# Shaping a nanobody against an AraC effector-binding domain

A tryptophan sits in a helix of our target, its broad indole ring sharing the neighborhood with tyrosines and acidic side chains. The target is an AraC effector-binding domain-containing protein from Bacteroides thetaiotaomicron, and the binder is a nanobody.

Target: MAGGQFNWYFQATPVSFLSYIGNYDDYVSSIFEENSWDRLYNYALAHNLLPENVEYWGICYDDTDIIDTYKCRFYACMTIKTSIESKLTDEIKCMLLPARQYAVYIHKGSYSQLENFYKVILQNIPRGYNLDEGMILERYPNSPIDTIEAELLTEVLLPIIKLK

Starting nanobody: QVQLQESGGGLVQAGGSLRLSCAASGTDISENGMGWYRQAPGKEREFVATITSKDSTDYADSVKGRFTISRDNAKNTVYLQMNSLKPEDTAVYYCAVPGIVGPGRFYWGQGTQVTVSS

The two are predicted to dock like this:
């Protein structure tokens, strides 16, 4: 059961990001050398890019056509105060998340439930809209470091376009 | 480099108890969360228990009241006390450092086998 739904005209939002290319099992199952969001935060702090309110975003499906393949290019994203060069270092890059309309679905619970959550929300596109081409965004308002799994929040943003 | 080493698994009769340990290096468990997960043959890995940096705990419904997660920050070690064990608790048990946000870039241990005989 989806926990809350609304439509949102998302404003263009500058982010820095790191990407991982591979299948989902490789992404989640083994020893990782890095904490992507700490690297993004520390870079932004050192270079005066840190916004007043830091937000953490993910892009797991960079094209809506590939959702059911379970293979994705994950982008770990953090908001920055301004968009500058598209390439900040060899690995950390910058982009502008484009302005557009999304259907927003709020998930409360373990991240392990998200694949099933996607199946539910894709059957529940708002009346009067279709799923559009584009990136699917996830926003993480809280962290498993200090929040139990039952209280974890994930906002999933599906790109939508109004029917005629 | 983060390393996690589980121990304490084994064979136990139904109704018995085991205590699992997970020793961590390369990360400070007092500043991160820790969790226990399990995987039975042919099944998906499932959540068992977690403890946050603020000592909040949570448990899967199937283990509530029987399992207790705790930690010793001085030893950088997390524990899972498993009481009233059932054959359906049979699995490889893994400890993990949860991702900072989002679905998972976790560090996982190698796992320890728990087998509960009927």
């Amino acid at each position: 059961m989806a926990g809350g739904q609304f439509n949102w005209y998302f404003q263009a939002t500058p982010v820095s990001f790191l990407s991982y290319i591979g299948n989902y099992d490789d992404y989640v199952s083994s020893i990782f050398e890095e904490n992507s969001w700490d690297r993004l935060y520390n870079y932004a702090l050192a270079h005066n890019l840190l916004p007043e309110n830091v937000e953490y975003w993910g892009i797991c499906y960079d094209d809506t056509d590939i959702i059911d393949t379970y293979k994705c290019r994950f982008y770990a994203c953090m908001t920055i105060k301004t968009s500058i060069e598209s390439k900040l270092t060899d690995e950390i890059k910058c982009m502008l998340l484009p302005a557009r309309q999304y259907a927003v679905y709020i998930h409360k619970g373990s991240y392990s439930q998200l694949e099933n959550f996607y199946k539910v929300i894709l059957q529940n596109i708002p009346r009067g809209y279709n799923l559009d081409e584009g990136m699917i965004l996830e926003r993480y308002p809280n962290s498993p470091i200090d929040t139990i799994e039952a209280e974890l929040l994930t906002e999933v943003l599906l790109p939508i376009i109004k029917l005629k | 480099q983060v390393q996690l080493q589980e121990s304490g698994g084994g064979l136990v009769q139904a109704g018995g108890s085991l205590r699992l340990s997970c020793a961590a290096s390369g990360t400070d468990i007092s500043e991160n969360g820790m969790g226990w997960y399990r995987q039975a043959p042919g099944k998906e890995r499932e959540f068992v228990a977690t403890i946050t940096s603020k000592d909040s705990t949570d448990y899967a419904d199937s283990v509530k009241g029987r399992f207790t997660i705790s930690r010793d920050n001085a030893k950088n070690t997390v524990y899972l006390q498993m009481n009233s064990l059932k054959p359906e608790d049979t699995a490889v048990y893994y400890c993990a450092v949860p991702g900072i946000v989002g679905p998972g870039r976790f560090y996982w241990g190698q796992g320890t086998q728990v087998t509960v005989s009927s």

All structures and outcomes here are computed, and none is measured. Numbering is sequential along each chain, with no antibody scheme. Each design is built on and compared with the best so far, called the reference.

## 1. R105A

Arg105 lies in CDR3 of the starting nanobody, which has no reliable placement on the target. What does trimming it to alanine do?

Prediction: The modelled interface improves greatly, making this the reference. A pose emerges, with the Ala105 backbone hydrogen-bonding to target Asn35. Arginine's bulk or charge may have been in the way.

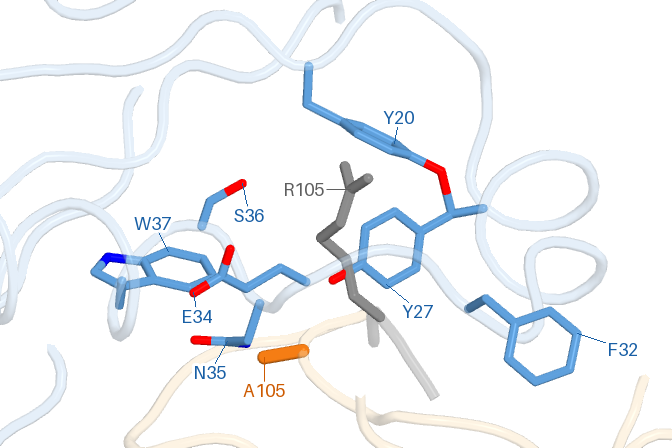
R105A near target Asn35 and Trp37, with the old side chain gray, the new one orange and target residues blue. Throughout, dashed lines are the polar contacts of just the one model drawn; the text counts only contacts that most of the models share.

## 2. P103L

Pro103 in CDR3 rests against target Tyr111 and Tyr140. How does leucine compare?

Prediction: It is expected to diminish binding sharply, so proline stays. No dependable pose remains, perhaps because the loop needs proline's rigidity.

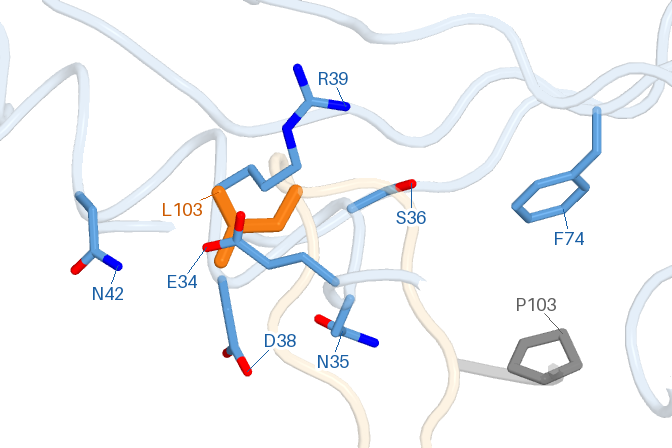
P103L laid onto the earlier pose, near target Asn35, Asp38 and Arg39.

## 3. G99R

Gly99 in CDR3 only grazes target Asn35, Asp38, Ser143, Pro144 and Ile145. What happens with a long, positive arginine?

Prediction: The modelled interface deteriorates severely, and the reference stands. The nanobody's placement becomes uncertain, suggesting that this loop cannot accommodate arginine as it is.

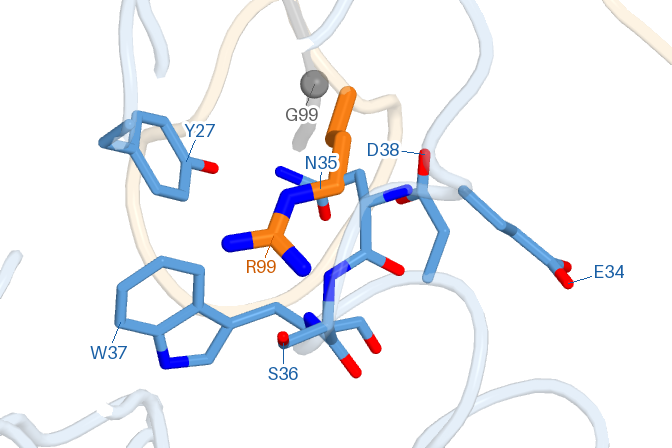
G99R laid onto the earlier pose, near target Asn35, Trp37 and Asp38.

## 4. G102E

The backbone of CDR3 Gly102 hydrogen-bonds to target Tyr111. What does adding glutamate's side chain do?

Prediction: Modelled binding falls steeply, and glycine is kept. No clear pose forms; either bulk or charge could be responsible.

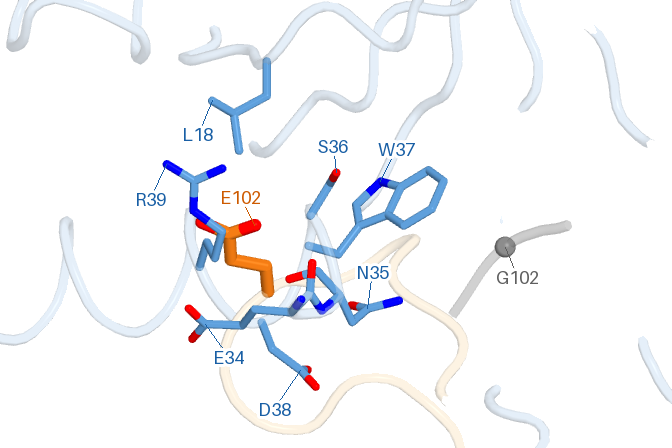
G102E laid onto the earlier pose, near target Glu34, Trp37 and Asp38.

## 5. G102V

What if the same glycine, bonded to target Tyr111, becomes an uncharged valine?

Prediction: Valine is also predicted to diminish binding greatly and is dropped. The pose is again unresolved, which points to size or backbone flexibility more than charge.

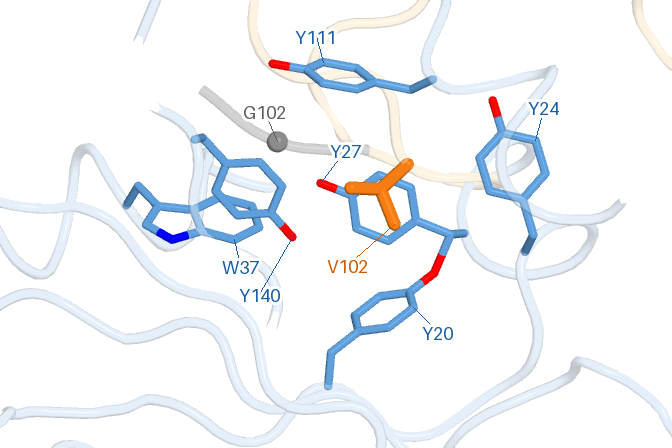
G102V laid onto the earlier pose, near target Trp37, Tyr111 and Tyr140.

## 6. N32D/F106K

Asn32 in CDR1 brushes target Ile145, and Phe106 in CDR3 brushes target Glu149. What follows when both become charged?

Prediction: The pair is predicted to boost binding and joins the reference. Lys106 forms a salt bridge with target Asp38, while binder Asp32 stays peripheral. Binder Pro103 trades target Tyr140 for Val28 and Trp37. The bridge is a plausible cause, but this design cannot separate the mutations.

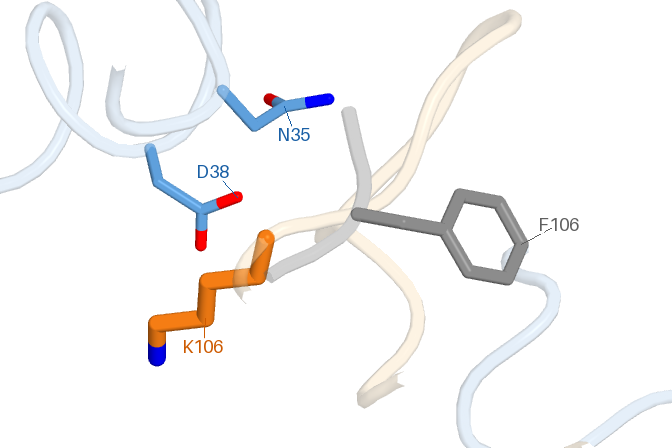
F106K near target Asn35 and Asp38, with the old binder laid onto the new pose.

## 7. S53G

Ser53 in CDR2 lies against target Ile145 and hydrogen-bonds to its backbone through both main chain and hydroxyl. How does glycine fare?

Prediction: The modelled interface deteriorates, so serine remains. Only the main-chain bond survives, and binder Pro98 also loses its packing with Ile145. The hydroxyl probably helps secure this target loop.

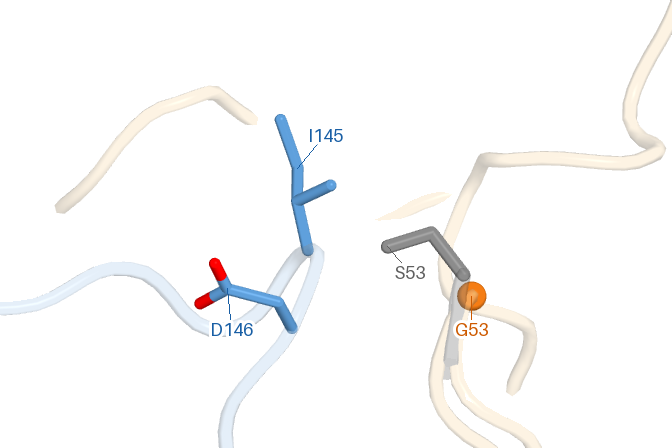
S53G beside target Ile145 and Asp146.

## 8. G99R

Binder Gly99 still only skims target Asn35, Asp38 and Ser143 through Ile145. What does arginine do with N32D/F106K present?

Prediction: This time it is predicted to boost binding, and it enters the reference. The pose shifts, and Arg99 lies against target Phe32, hydrogen-bonding to that residue's backbone and to Asn35. Binder Pro103 also reaches Phe32, while some packing with target Ile145, Ile148 and Glu149 disappears. The earlier pair presumably makes this arrangement accessible: a mutation's value depends on its background.

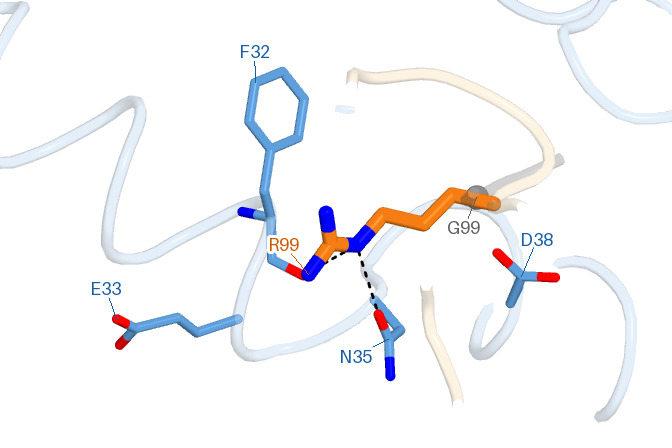
G99R among target Phe32, Glu33, Asn35 and Asp38.

## 9. S53W/V101E

Binder Ser53 bonds to the backbone of target Ile145, and CDR3 Val101 nestles among target Trp37, Tyr56 and Tyr140. What do tryptophan and glutamate do in their places?

Prediction: Computed binding diminishes drastically, and neither is retained. The nanobody has no trustworthy pose. Burying a carboxylate among aromatic rings is probably costly, though tryptophan's bulk may share the blame.

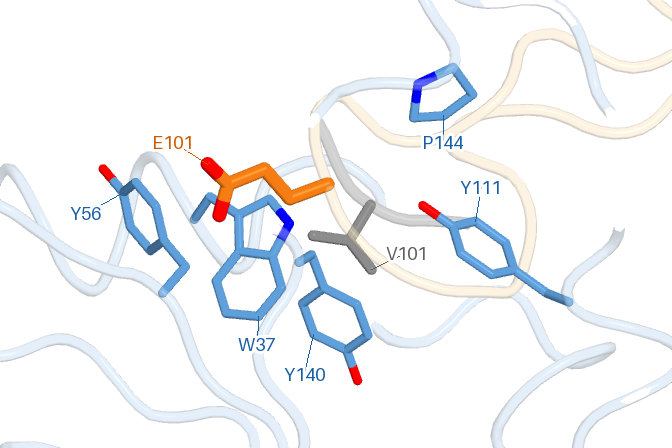
V101E near target Trp37, Tyr56 and Tyr140.

## 10. R99Y

Binder Arg99 engages target Phe32 and Asn35. How does an aromatic tyrosine compare?

Prediction: The modelled interface deteriorates markedly, leaving arginine in place. Tyr99 contacts Asn35 and bonds to the backbone of target Glu33, but binder Ile100 and Pro103 lose their packing with target Trp37 and Phe32, respectively. A rigid ring seems unable to mimic arginine's flexible reach.

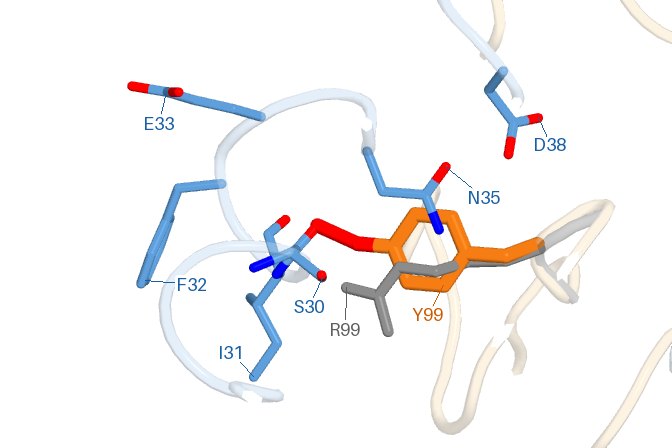
R99Y near target Phe32, Glu33 and Asn35.

## 11. K106F

Binder Lys106 pairs with target Asp38. What if it reverts to phenylalanine while binder Asp32 stays?

Prediction: A large loss of binding is expected, so lysine is kept. Phe106 meets target Pro144 in a shifted pose. The salt bridge goes, along with both hydrogen bonds of binder Arg99 and the bond from binder Ile100 to Asp38. This isolates lysine's contribution and suggests that it positions the whole loop.

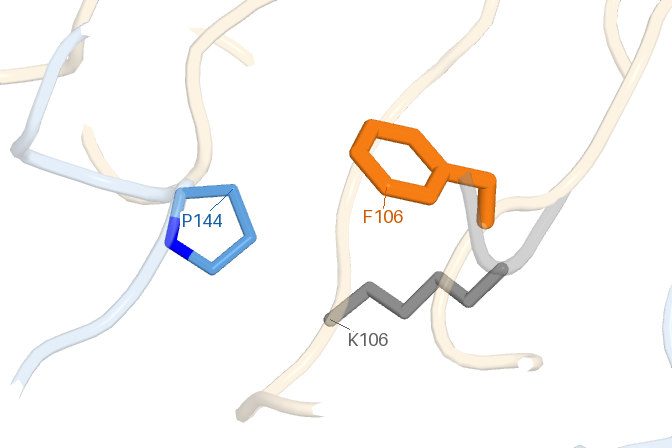
K106F beside target Pro144, with the old binder laid onto the new pose.

## 12. D32I/R99G

Binder Asp32 scarcely reaches target Ile145, while Arg99 holds target Phe32 and Asn35. What comes of isoleucine and glycine here?

Prediction: Together they are predicted to diminish binding greatly, and the reference holds. Both new residues make only glancing contacts. Backbone bonds appear from binder Val101 and Gly102 to target Asn35 and Tyr111, but packing with Phe32 is lost. Design 8 suggests that losing arginine matters; isoleucine's share is unknown.

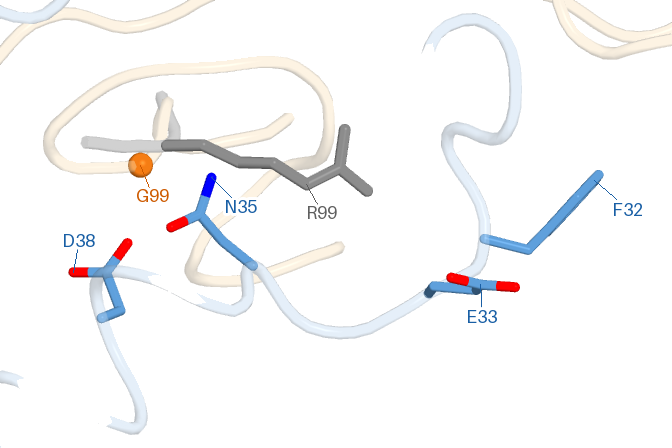
R99G near target Phe32, Asn35 and Asp38.

## 13. I100H

Ile100 in CDR3 fits against target Trp37, Asp38, Tyr41 and Tyr56, its backbone bonding to Asp38 and Ser143. What does histidine do?

Prediction: The modelled interface deteriorates badly, and isoleucine stays. In a shifted pose, His100 hydrogen-bonds to Asp38 but leaves both tyrosines, and binder Glu44 approaches the like-charged target Glu115. This pocket apparently prefers a branched aliphatic shape.

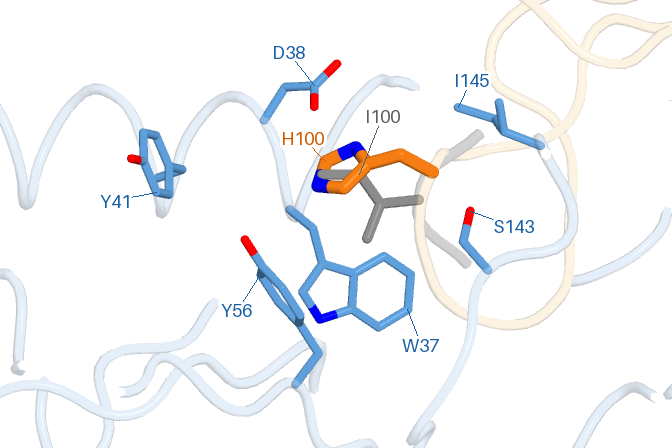
I100H among target Trp37, Asp38, Tyr41 and Tyr56.

## 14. D32P

Binder Asp32 makes only marginal contact with target Ile145. Does proline change anything?

Prediction: It is expected to diminish binding, so aspartate remains. The contacts are unchanged and do not explain the result.

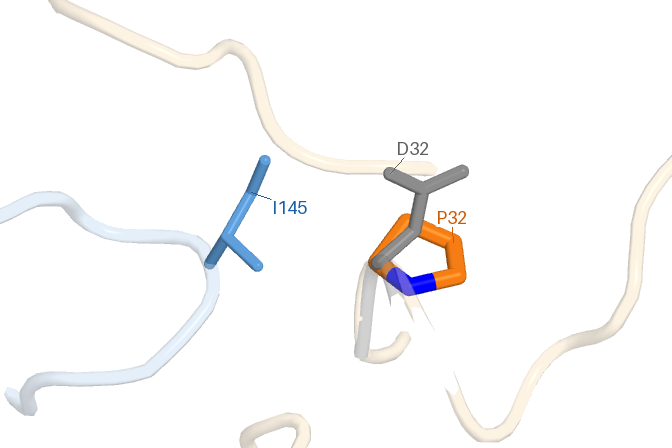
D32P beside target Ile145.

## 15. G102L

Binder Gly102 now lightly touches target Phe32, Tyr111 and Pro144. What does a hydrophobic leucine bring?

Prediction: Modelled binding diminishes sharply, and leucine is discarded. It does pack against target Ile31, Phe32 and Trp37, yet it fares poorly, as glutamate and valine do. The loop likely needs glycine's small size or backbone freedom.

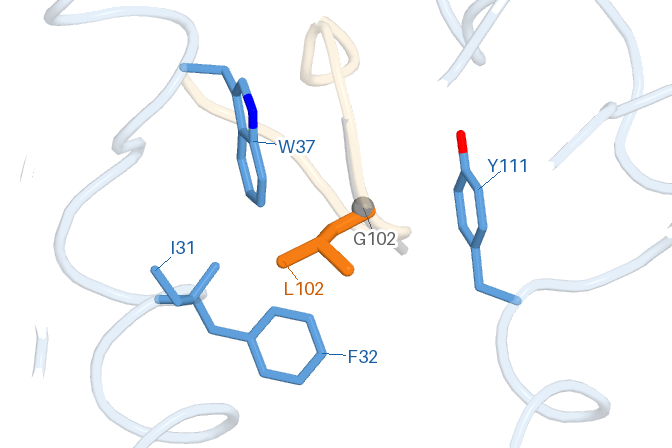
G102L near target Ile31, Phe32, Trp37 and Tyr111.

## 16. I100Y/P103S

Binder Ile100 occupies the pocket by target Trp37, Tyr41 and Tyr56, while Pro103 leans on target Phe32. How do tyrosine and serine fare?

Prediction: The modelled interface deteriorates greatly, and the reference is unchanged. Tyr100 keeps Trp37 and Tyr56 but loses Tyr41, while Ser103 merely grazes target Tyr111. Binder Val101 also loses Tyr56, and Arg99 its bond to target Asn35. A crowded pocket, a looser loop or both could be responsible.

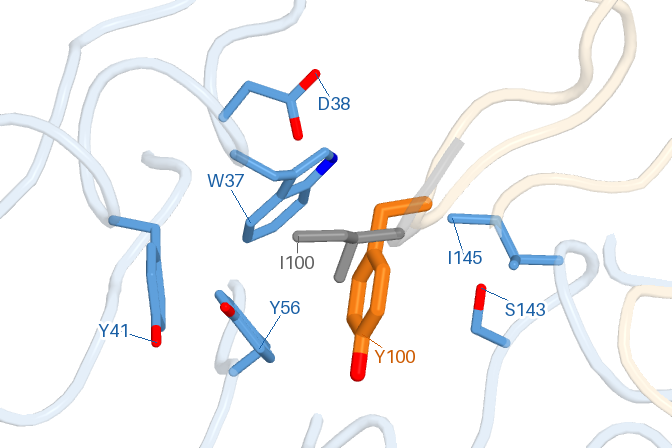
I100Y among target Trp37, Tyr41, Tyr56 and Ile145.

## What this target wants

The best overall is design 8, carrying N32D/G99R/R105A/F106K. Its interface is confidently modelled, and it is predicted to bind far better than the start.

Final nanobody: QVQLQESGGGLVQAGGSLRLSCAASGTDISEDGMGWYRQAPGKEREFVATITSKDSTDYADSVKGRFTISRDNAKNTVYLQMNSLKPEDTAVYYCAVPRIVGPGAKYWGQGTQVTVSS

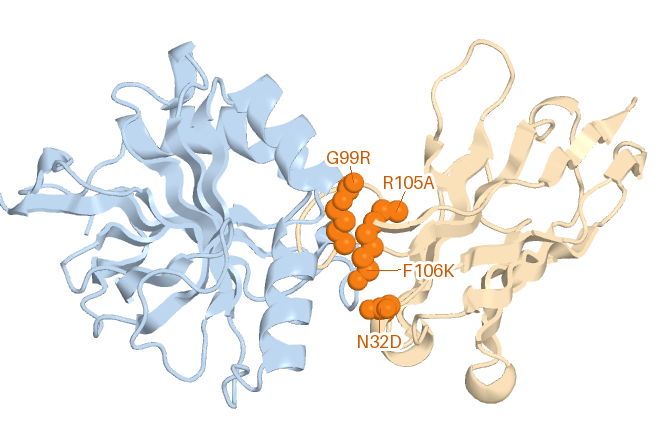
The final complex, with the target pale blue, the binder pale orange and side chains that differ from the start as orange spheres.

The predictions favor an interface carried by CDR3. Branched aliphatic Ile100 and Val101 fill the aromatic surface around target Trp37. Lys106 supplies a positive partner for target Asp38, and Arg99, once N32D/F106K is present, reaches target Phe32 and Asn35. The loop does best with glycine at 102, proline at 103 and alanine rather than arginine at 105.

Binder Pro98 and the CDR2 residues Thr52, Ser53, Lys54 and Asp58 hold the target loop from Pro144 to Ile148, with a small hydroxyl favored at 53.

The predictions argue against rings at binder positions 99, 100 and 106, added bulk at 102, proline at 32 and, less certainly, a negative charge at 101. Gaining a contact is not enough if the rest of the loop loses its fit.